The target is the toxin YafO from Enterobacterales.

Target sequence: MKALWNSDSYDKFLLPVFKVKPLWETSLLNDFISYKSSQFGTIPAIFGKDDVYTEPNSIVSSRLYHIHLMTGESDRKGKNKQNWTSNSALVYTKHIKADDVYSLLAIFPTNAHSFARNNVIMKELASYANKFHKNPNP

Starting antibody Fv, numbered sequentially along each chain: VH: QITLKESGPTLVKPTQTLTLTCTFSGFSRPFSEIDASWIRQPPGKALEWLASILFKNFKNYNPSLKSRLTVTKDTSKNQVVLTMTNMDPVDTATYYCAREIFPSFDYWGQGTLVTVSS VL: DIQMTQSPSSLSTSVGDRVTITCRASQDISGFLAWYQQKPGKAPKLLIYDATSLESGVASRFSGSGSGTDFTFTISSLQPEDVATYFCQQQYDNPYTFGQGTKLEIK

Co-folded model of the target and the binder:
Amino acid sequence: MKALWNSDSYDKFLLPVFKVKPLWETSLLNDFISYKSSQFGTIPAIFGKDDVYTEPNSIVSSRLYHIHLMTGESDRKGKNKQNWTSNSALVYTKHIKADDVYSLLAIFPTNAHSFARNNVIMKELASYANKFHKNPNP
Amino acid sequence: QITLKESGPTLVKPTQTLTLTCTFSGFSRPFSEIDASWIRQPPGKALEWLASILFKNFKNYNPSLKSRLTVTKDTSKNQVVLTMTNMDPVDTATYYCAREIFPSFDYWGQGTLVTVSS
Amino acid sequence: DIQMTQSPSSLSTSVGDRVTITCRASQDISGFLAWYQQKPGKAPKLLIYDATSLESGVASRFSGSGSGTDFTFTISSLQPEDVATYFCQQQYDNPYTFGQGTKLEIK
């Protein structure tokens, strides 16, 4: 099990968020590792719905996923965290060849829905994911 | 390493339906997670993308051919199948399957020439 | 549909020469462009993805540049094995489209 902040996307999509929320660089990474290592064990309190981006259609093969971050304005429908949504997201991908290796690409701390509708941003993140997937030793 | 191989008829009569199969091997992830595309090349002409089938069974079709194309995935056989209806002599081409990884196709089969003539 | 226009359509040059092939998209495709090599009777081989990134196992004499609508593919020093047809391809929008190709020959 391995997860790292993506070095190519870091300055644009991660560093600005960590300047405002510096504890997130450690706490979200640790939470993500715990979450993916446990599969059905303990889901961190900050994590809600975890799903794949499907738009624009051209980026689906890049395997961009997002986890809703349950901060600020959020919607908790019942006990199933897969129904928990917010307008904040952690964007990641899983390596297409290596087992259980992840790259964390971006945080949308607010306005995640607006960012997801921005095709230029989504294609840019897909390019970073693609470069990660092509790395044979991630 | 991933290898792809196309199979199907080499001669088809006009109006008939073409069915091509692409068989994948040498991949390290579940086949359900592999993205595949069909691309054709008429003799001496440019490549033309036809269709893609992606993980979670997401499908994209070339809009100019969409009414004639169906792409499916058989995970039990590690195969992707293309069906193209109402074949015409202008559809004579080498048909390739390829692995899709945005924004490119990084592994290709050897191709199979399909001739459409009476 | 996004048209991909390559130039020149054919090129004949000497071993060791620098080769430049251009590709123009009919609209902005950002950097979502790939370059392929195709030898007679063979499938295309991916050389460059994301306009500038070299595919693993591809010789360093191949390179790509550009963004938006104008893209350039370069062979820094032509080798005999580089005789082939070269294609650009966009995956910015559906349908995904290819250039007509540039046939490269040795004098």

All structures and binding effects described here are computed predictions, and none has been measured.

## Trial 1: light-chain Asp50

Light-chain Asp50, in CDR-L2, only grazes target Ser127. What follows from the swap Asp50→Tyr?

Predicted affinity is far lower, and the starting design remains the parent, the best design so far on which each swap is made. The variant cannot be placed on the target with confidence, so no contacts explain the loss. A bulky ring may simply not fit beside this target helix.

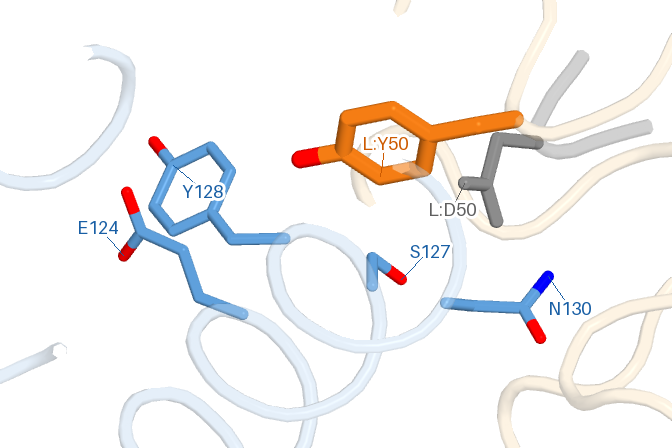
Light-chain Asp50→Tyr near target Glu124, Ser127, Tyr128 and Asn130, with the old side chain gray, the new one orange and target residues blue. These views use one predicted model apiece and draw its polar contacts as dashes; the text follows the consensus of the predictions, so the two can differ.

## Trial 2: heavy-chain Ile101

In CDR-H3, heavy-chain Ile101 rests against target Lys134. How does Ile101→Phe fare?

The variant is predicted to bind much more tightly and becomes the parent. The ring keeps the contact with target Lys134 and also reaches Ile96, Lys97 and His133, probably bridging a loop and a helix that isoleucine is too short to span. Other contacts shift too: heavy-chain Phe58 now meets target Val52, for example, while heavy-chain Asn60 loses its hydrogen bond to target Asn57.

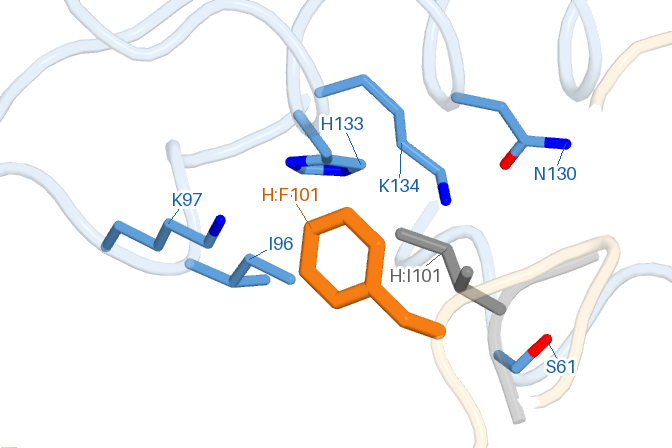
Heavy-chain Ile101→Phe with target Ile96, Lys97, His133 and Lys134.

## Trial 3: light-chain Phe32

Light-chain Phe32, in CDR-L1, lies against target Lys123 and Ser127. What does Phe32→Trp do?

The modelled interface improves, and the swap is carried forward. Tryptophan contacts target Ile59, Lys123 and Ala126 and forms a hydrogen bond to Ser127. The gain likely comes from a broader ring that also carries a hydrogen-bond donor, which suits this partly polar surface.

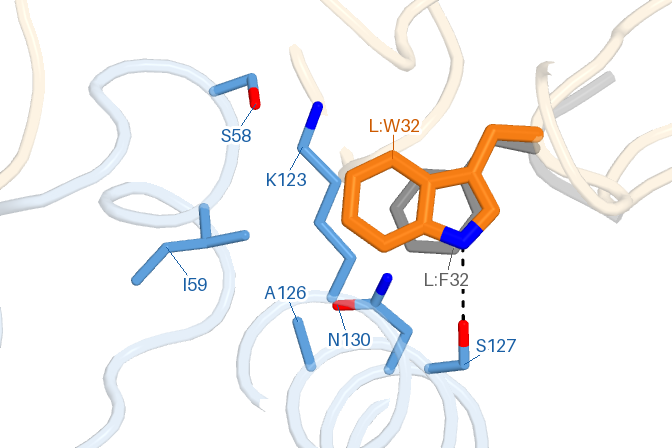
Light-chain Phe32→Trp with target Ile59, Lys123, Ala126 and Ser127.

## Trial 4: heavy-chain Arg29

Heavy-chain Arg29, in CDR-H1, leans on target Ile96 and hydrogen-bonds to its backbone. What is the effect of Arg29→Gln?

Predicted affinity is about the same, so the parent stays. The shorter glutamine only brushes target Ile96, which suggests that the arginine's contacts add little. A hydrogen bond can be worth little when water would satisfy the same groups.

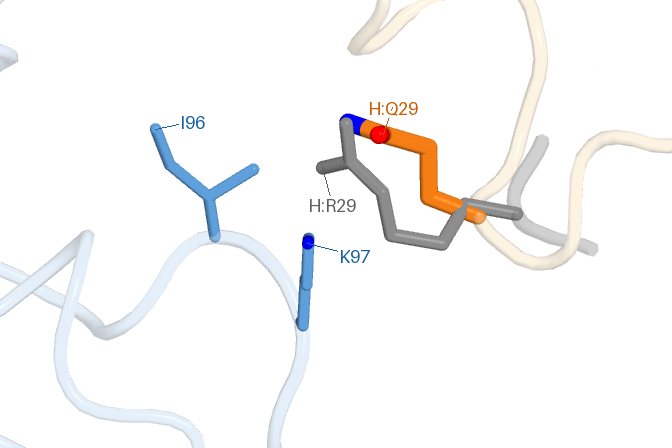
Heavy-chain Arg29→Gln beside target Ile96 and Lys97.

## Trial 5: heavy-chain Phe55

In CDR-H2, heavy-chain Phe55 nestles against target Val52, Val60 and Arg63. How does the design respond to Phe55→Pro?

It is predicted to bind far more weakly, and the swap is dropped. Proline touches only target Arg63, leaving both valines. Heavy-chain Lys56 also parts from target Tyr65, and heavy-chain Phe58 from target Val52. Lost hydrophobic packing is the likely cause, perhaps compounded by proline's constraint on the loop backbone.

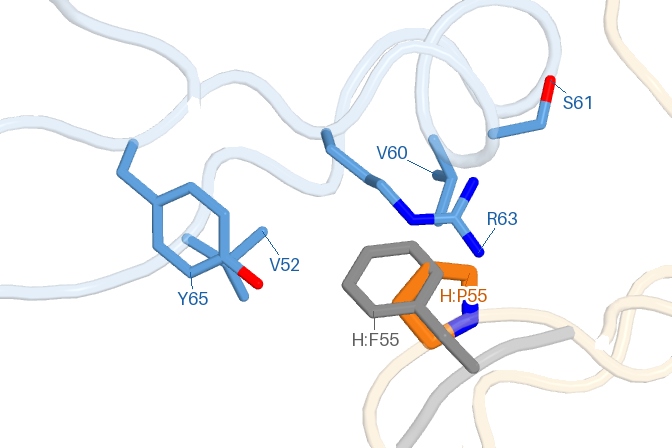
Heavy-chain Phe55→Pro with target Val52, Val60, Arg63 and Tyr65.

## Trial 6: heavy-chain Phe55

The heavy-chain swap Phe55→Glu puts an acid in place of the ring that contacts target Val52, Val60 and Arg63. What happens?

The modelled interface deteriorates sharply, and the parent is kept. No reliable bound arrangement emerges, so the glutamate's contacts are unknown. Although an acid could in principle pair with target Arg63, it is probably a poor substitute for a ring lying over nonpolar valines.

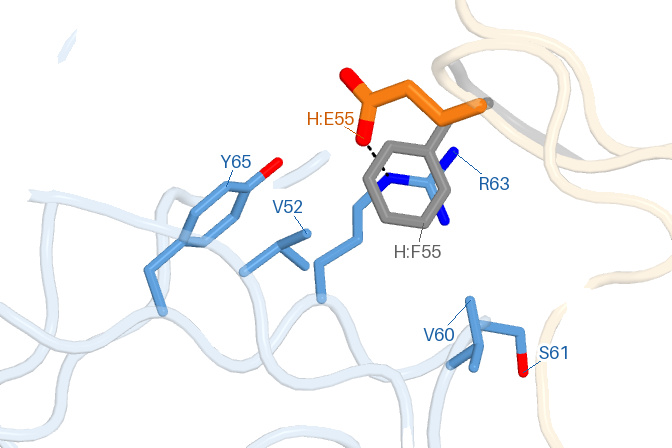
Heavy-chain Phe55→Glu with target Val52, Val60 and Arg63.

## Trial 7: heavy-chain Asp35

Heavy-chain Asp35, in CDR-H1, forms a salt bridge with target Arg63. Where does Asp35→Leu leave the design?

This swap is expected to reduce affinity greatly and is not kept. Leucine touches target Ser61 but cannot make the salt bridge, and heavy-chain Phe55 loses contact with target Val60. The likely penalty is that target Arg63 sits in the interface without its countercharge.

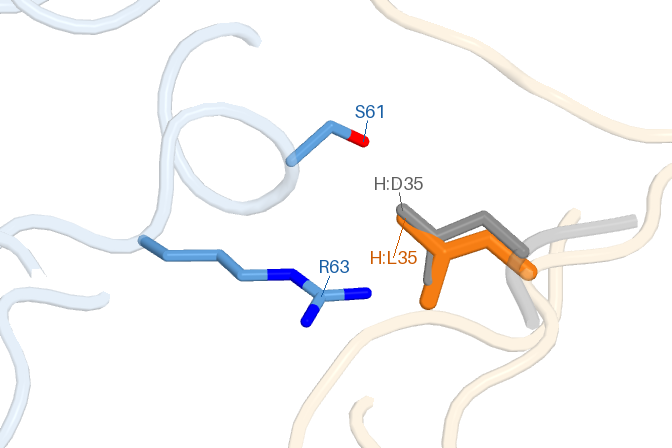
Heavy-chain Asp35→Leu with target Ser61 and Arg63.

## Trial 8: heavy-chain Asn60

In the parent, heavy-chain Asn60 of CDR-H2 makes only a glancing contact with target Asn57. What comes of Asn60→Ala?

Predicted affinity is lower, so asparagine stays. Alanine has no persistent contact with the target. So faint a lost contact does not fully explain the result; the amide may offer an intermittent polar interaction or help support its own loop.

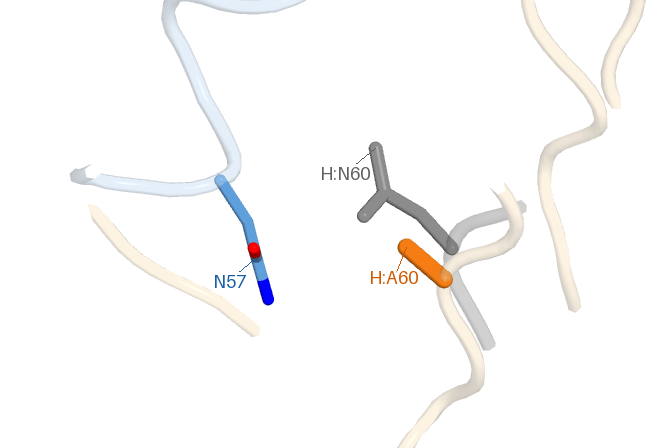
Heavy-chain Asn60→Ala beside target Asn57.

## Trial 9: heavy-chain Arg29

Heavy-chain Arg29 touches target Ile96 and bonds to its backbone. How does an aromatic replacement, Arg29→Phe, compare?

The variant is predicted to bind about as tightly as the parent, which is retained. The ring finds no lasting contact, even with nonpolar target Ile96 nearby. Giving up the arginine's contacts at no clear cost again suggests a peripheral position.

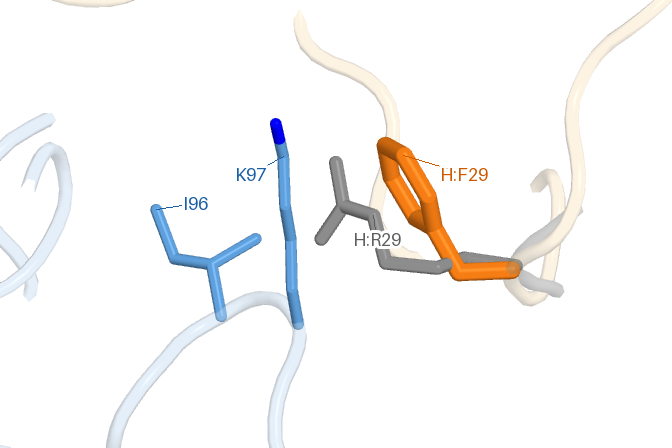
Heavy-chain Arg29→Phe beside target Ile96 and Lys97.

## Trial 10: heavy-chain Arg29

Heavy-chain Arg29→Lys keeps the positive charge on the side chain that contacts target Ile96 and its backbone. Does the prediction move?

Predicted affinity is essentially unchanged, and the parent stands. Lysine forms a salt bridge with target Asp99, and heavy-chain Phe101 picks up its contact with target Lys97 again. The new charge pair probably does little more than repay the cost of shedding water and fixing a flexible side chain.

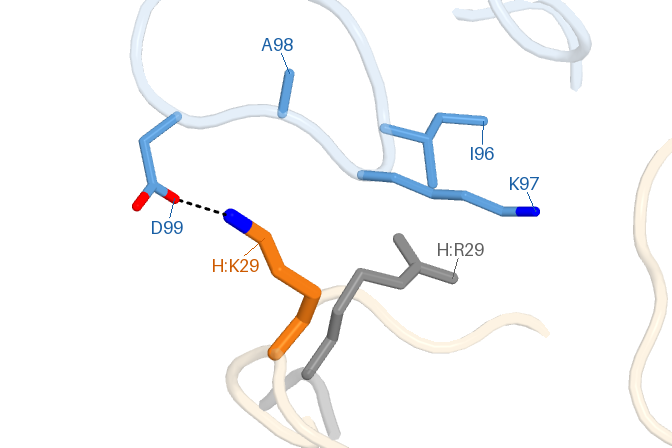
Heavy-chain Arg29→Lys with target Ile96, Lys97, Ala98 and Asp99.

## Trial 11: heavy-chain Phe55

Heavy-chain Phe55→Ile keeps a hydrophobic residue where the ring meets target Val52, Val60 and Arg63. What is the result?

Predicted affinity is much lower, and phenylalanine is retained. Isoleucine reaches only target Arg63, while heavy-chain Lys56 trades its contact with target Tyr65 for a salt bridge to target Asp51. Taken with proline and glutamate, this suggests that the site needs the reach and flat shape of a ring as well as nonpolar character.

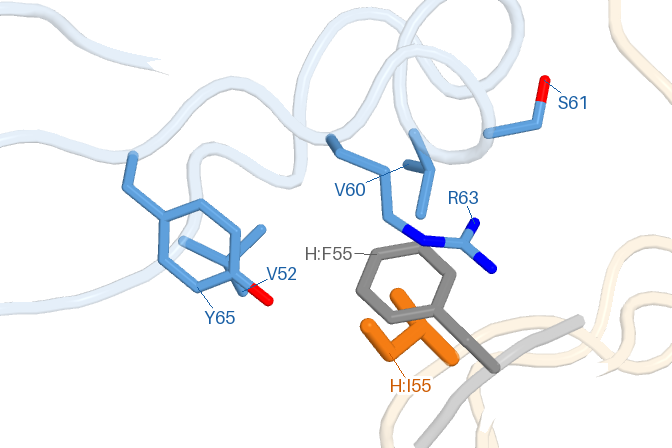
Heavy-chain Phe55→Ile with target Val52, Val60, Arg63 and Tyr65.

## Trial 12: heavy-chain Phe102

In the parent, heavy-chain Phe102 of CDR-H3 sits against target Ser61. What does Phe102→Val bring?

The swap is expected to enhance affinity, and this variant becomes the parent. Valine contacts both target Ser61 and Asn130. Heavy-chain Phe101 regains target Lys97, while light-chain Trp32 loses target Ile59. The compact side chain may fit better between the target's helices and let the loop settle.

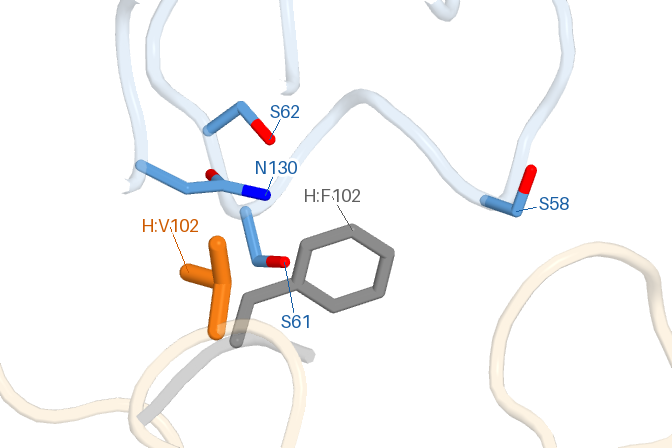
Heavy-chain Phe102→Val with target Ser58, Ser61, Ser62 and Asn130.

## Trial 13: heavy-chain Phe101

Heavy-chain Phe101 lies across target Ile96, Lys97, His133 and Lys134. How does Phe101→Asp turn out?

Predicted affinity holds roughly level, and the parent keeps phenylalanine. Aspartate forms salt bridges with target Lys97 and Lys134, along with a backbone hydrogen bond to the latter. Lysine has a nonpolar stem and a charged tip, so this patch can plausibly be engaged by either packing or charge pairing.

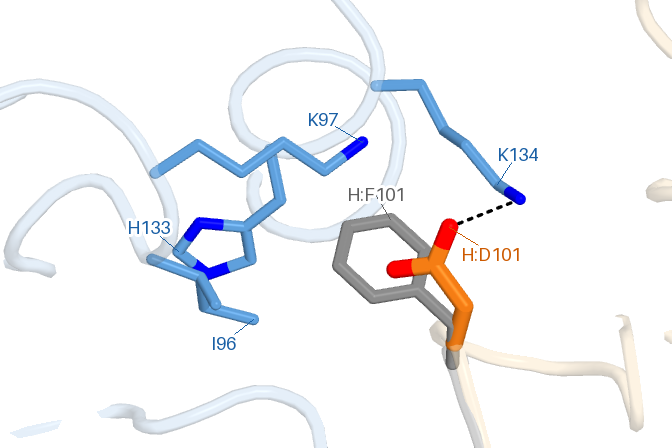
Heavy-chain Phe101→Asp with target Ile96, Lys97, His133 and Lys134.

## Trial 14: heavy-chain Arg29

With heavy-chain Val102 now in place, heavy-chain Arg29 still contacts target Ile96 and bonds to its backbone. What does Arg29→Gln do in this parent?

The modelled interface is about as good as before, and the swap is not adopted. Glutamine again just skims target Ile96, consistent with this position contributing little in either parent.

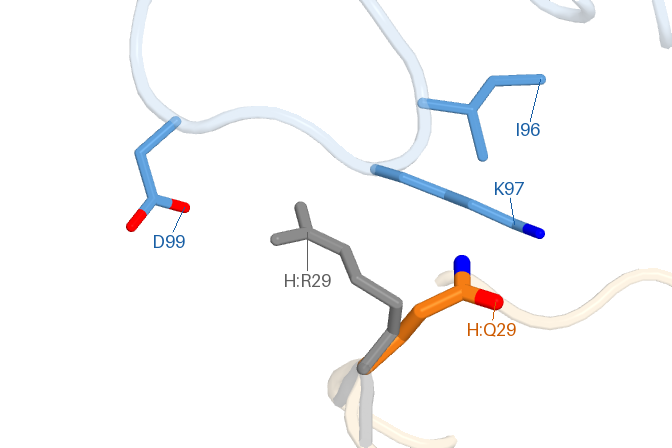
Heavy-chain Arg29→Gln with target Ile96, Lys97 and Asp99.

## Trial 15: heavy-chain Phe58

Heavy-chain Phe58, in CDR-H2, covers target Val52, Thr54 and Val60. What follows from Phe58→Thr?

The variant is predicted to bind far more weakly and is set aside. Threonine keeps only target Val60. Its heavy-chain neighbours lose contacts too: Leu54 with target Ser61, Phe55 with target Val60, and Lys56 with target Tyr65. The ring probably both buries the valine patch and helps seat the whole loop.

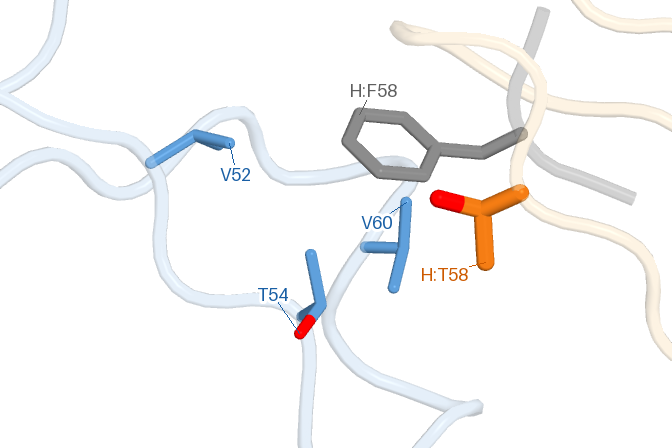
Heavy-chain Phe58→Thr with target Val52, Thr54 and Val60.

## The resulting design

The best design is the variant from trial 12, which carries heavy-chain Ile101→Phe and Phe102→Val together with light-chain Phe32→Trp. It is predicted to bind much more tightly than the starting antibody, and its interface is modelled with confidence.

Final sequence: VH: QITLKESGPTLVKPTQTLTLTCTFSGFSRPFSEIDASWIRQPPGKALEWLASILFKNFKNYNPSLKSRLTVTKDTSKNQVVLTMTNMDPVDTATYYCAREFVPSFDYWGQGTLVTVSS VL: DIQMTQSPSSLSTSVGDRVTITCRASQDISGWLAWYQQKPGKAPKLLIYDATSLESGVASRFSGSGSGTDFTFTISSLQPEDVATYFCQQQYDNPYTFGQGTKLEIK

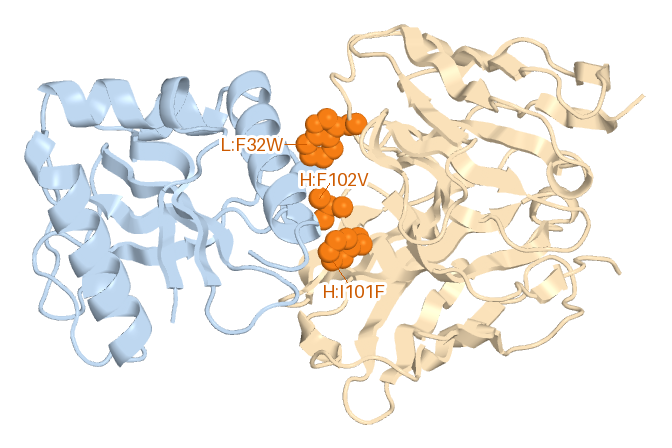
The whole final complex, with the target pale blue, the binder pale orange and the side chains that differ from the start as orange spheres.

## What YafO wants from a binder

The predictions favor aromatic rings at heavy-chain positions 55 and 58, over target Val52 and Val60, and an acid at heavy-chain position 35 to pair with target Arg63. Every replacement tried at these positions brings a large predicted loss.

In CDR-H3, they favor a heavy-chain residue 101 that engages both target Lys97 and Lys134, with phenylalanine and aspartate doing about equally well. At heavy-chain position 102, compact valine is preferred to phenylalanine beside target Ser61 and Asn130. At light-chain position 32, the preference is for tryptophan, which combines packing against target Lys123 and Ala126 with a hydrogen bond to Ser127. Heavy-chain position 29 is permissive, accepting arginine, glutamine, phenylalanine or lysine with little predicted difference.

The predictions argue against removing either CDR-H2 ring or replacing heavy-chain Asp35 with a nonpolar residue. They also disfavor tyrosine in place of light-chain Asp50 and alanine in place of heavy-chain Asn60, so a residue that makes little contact is not necessarily free to change.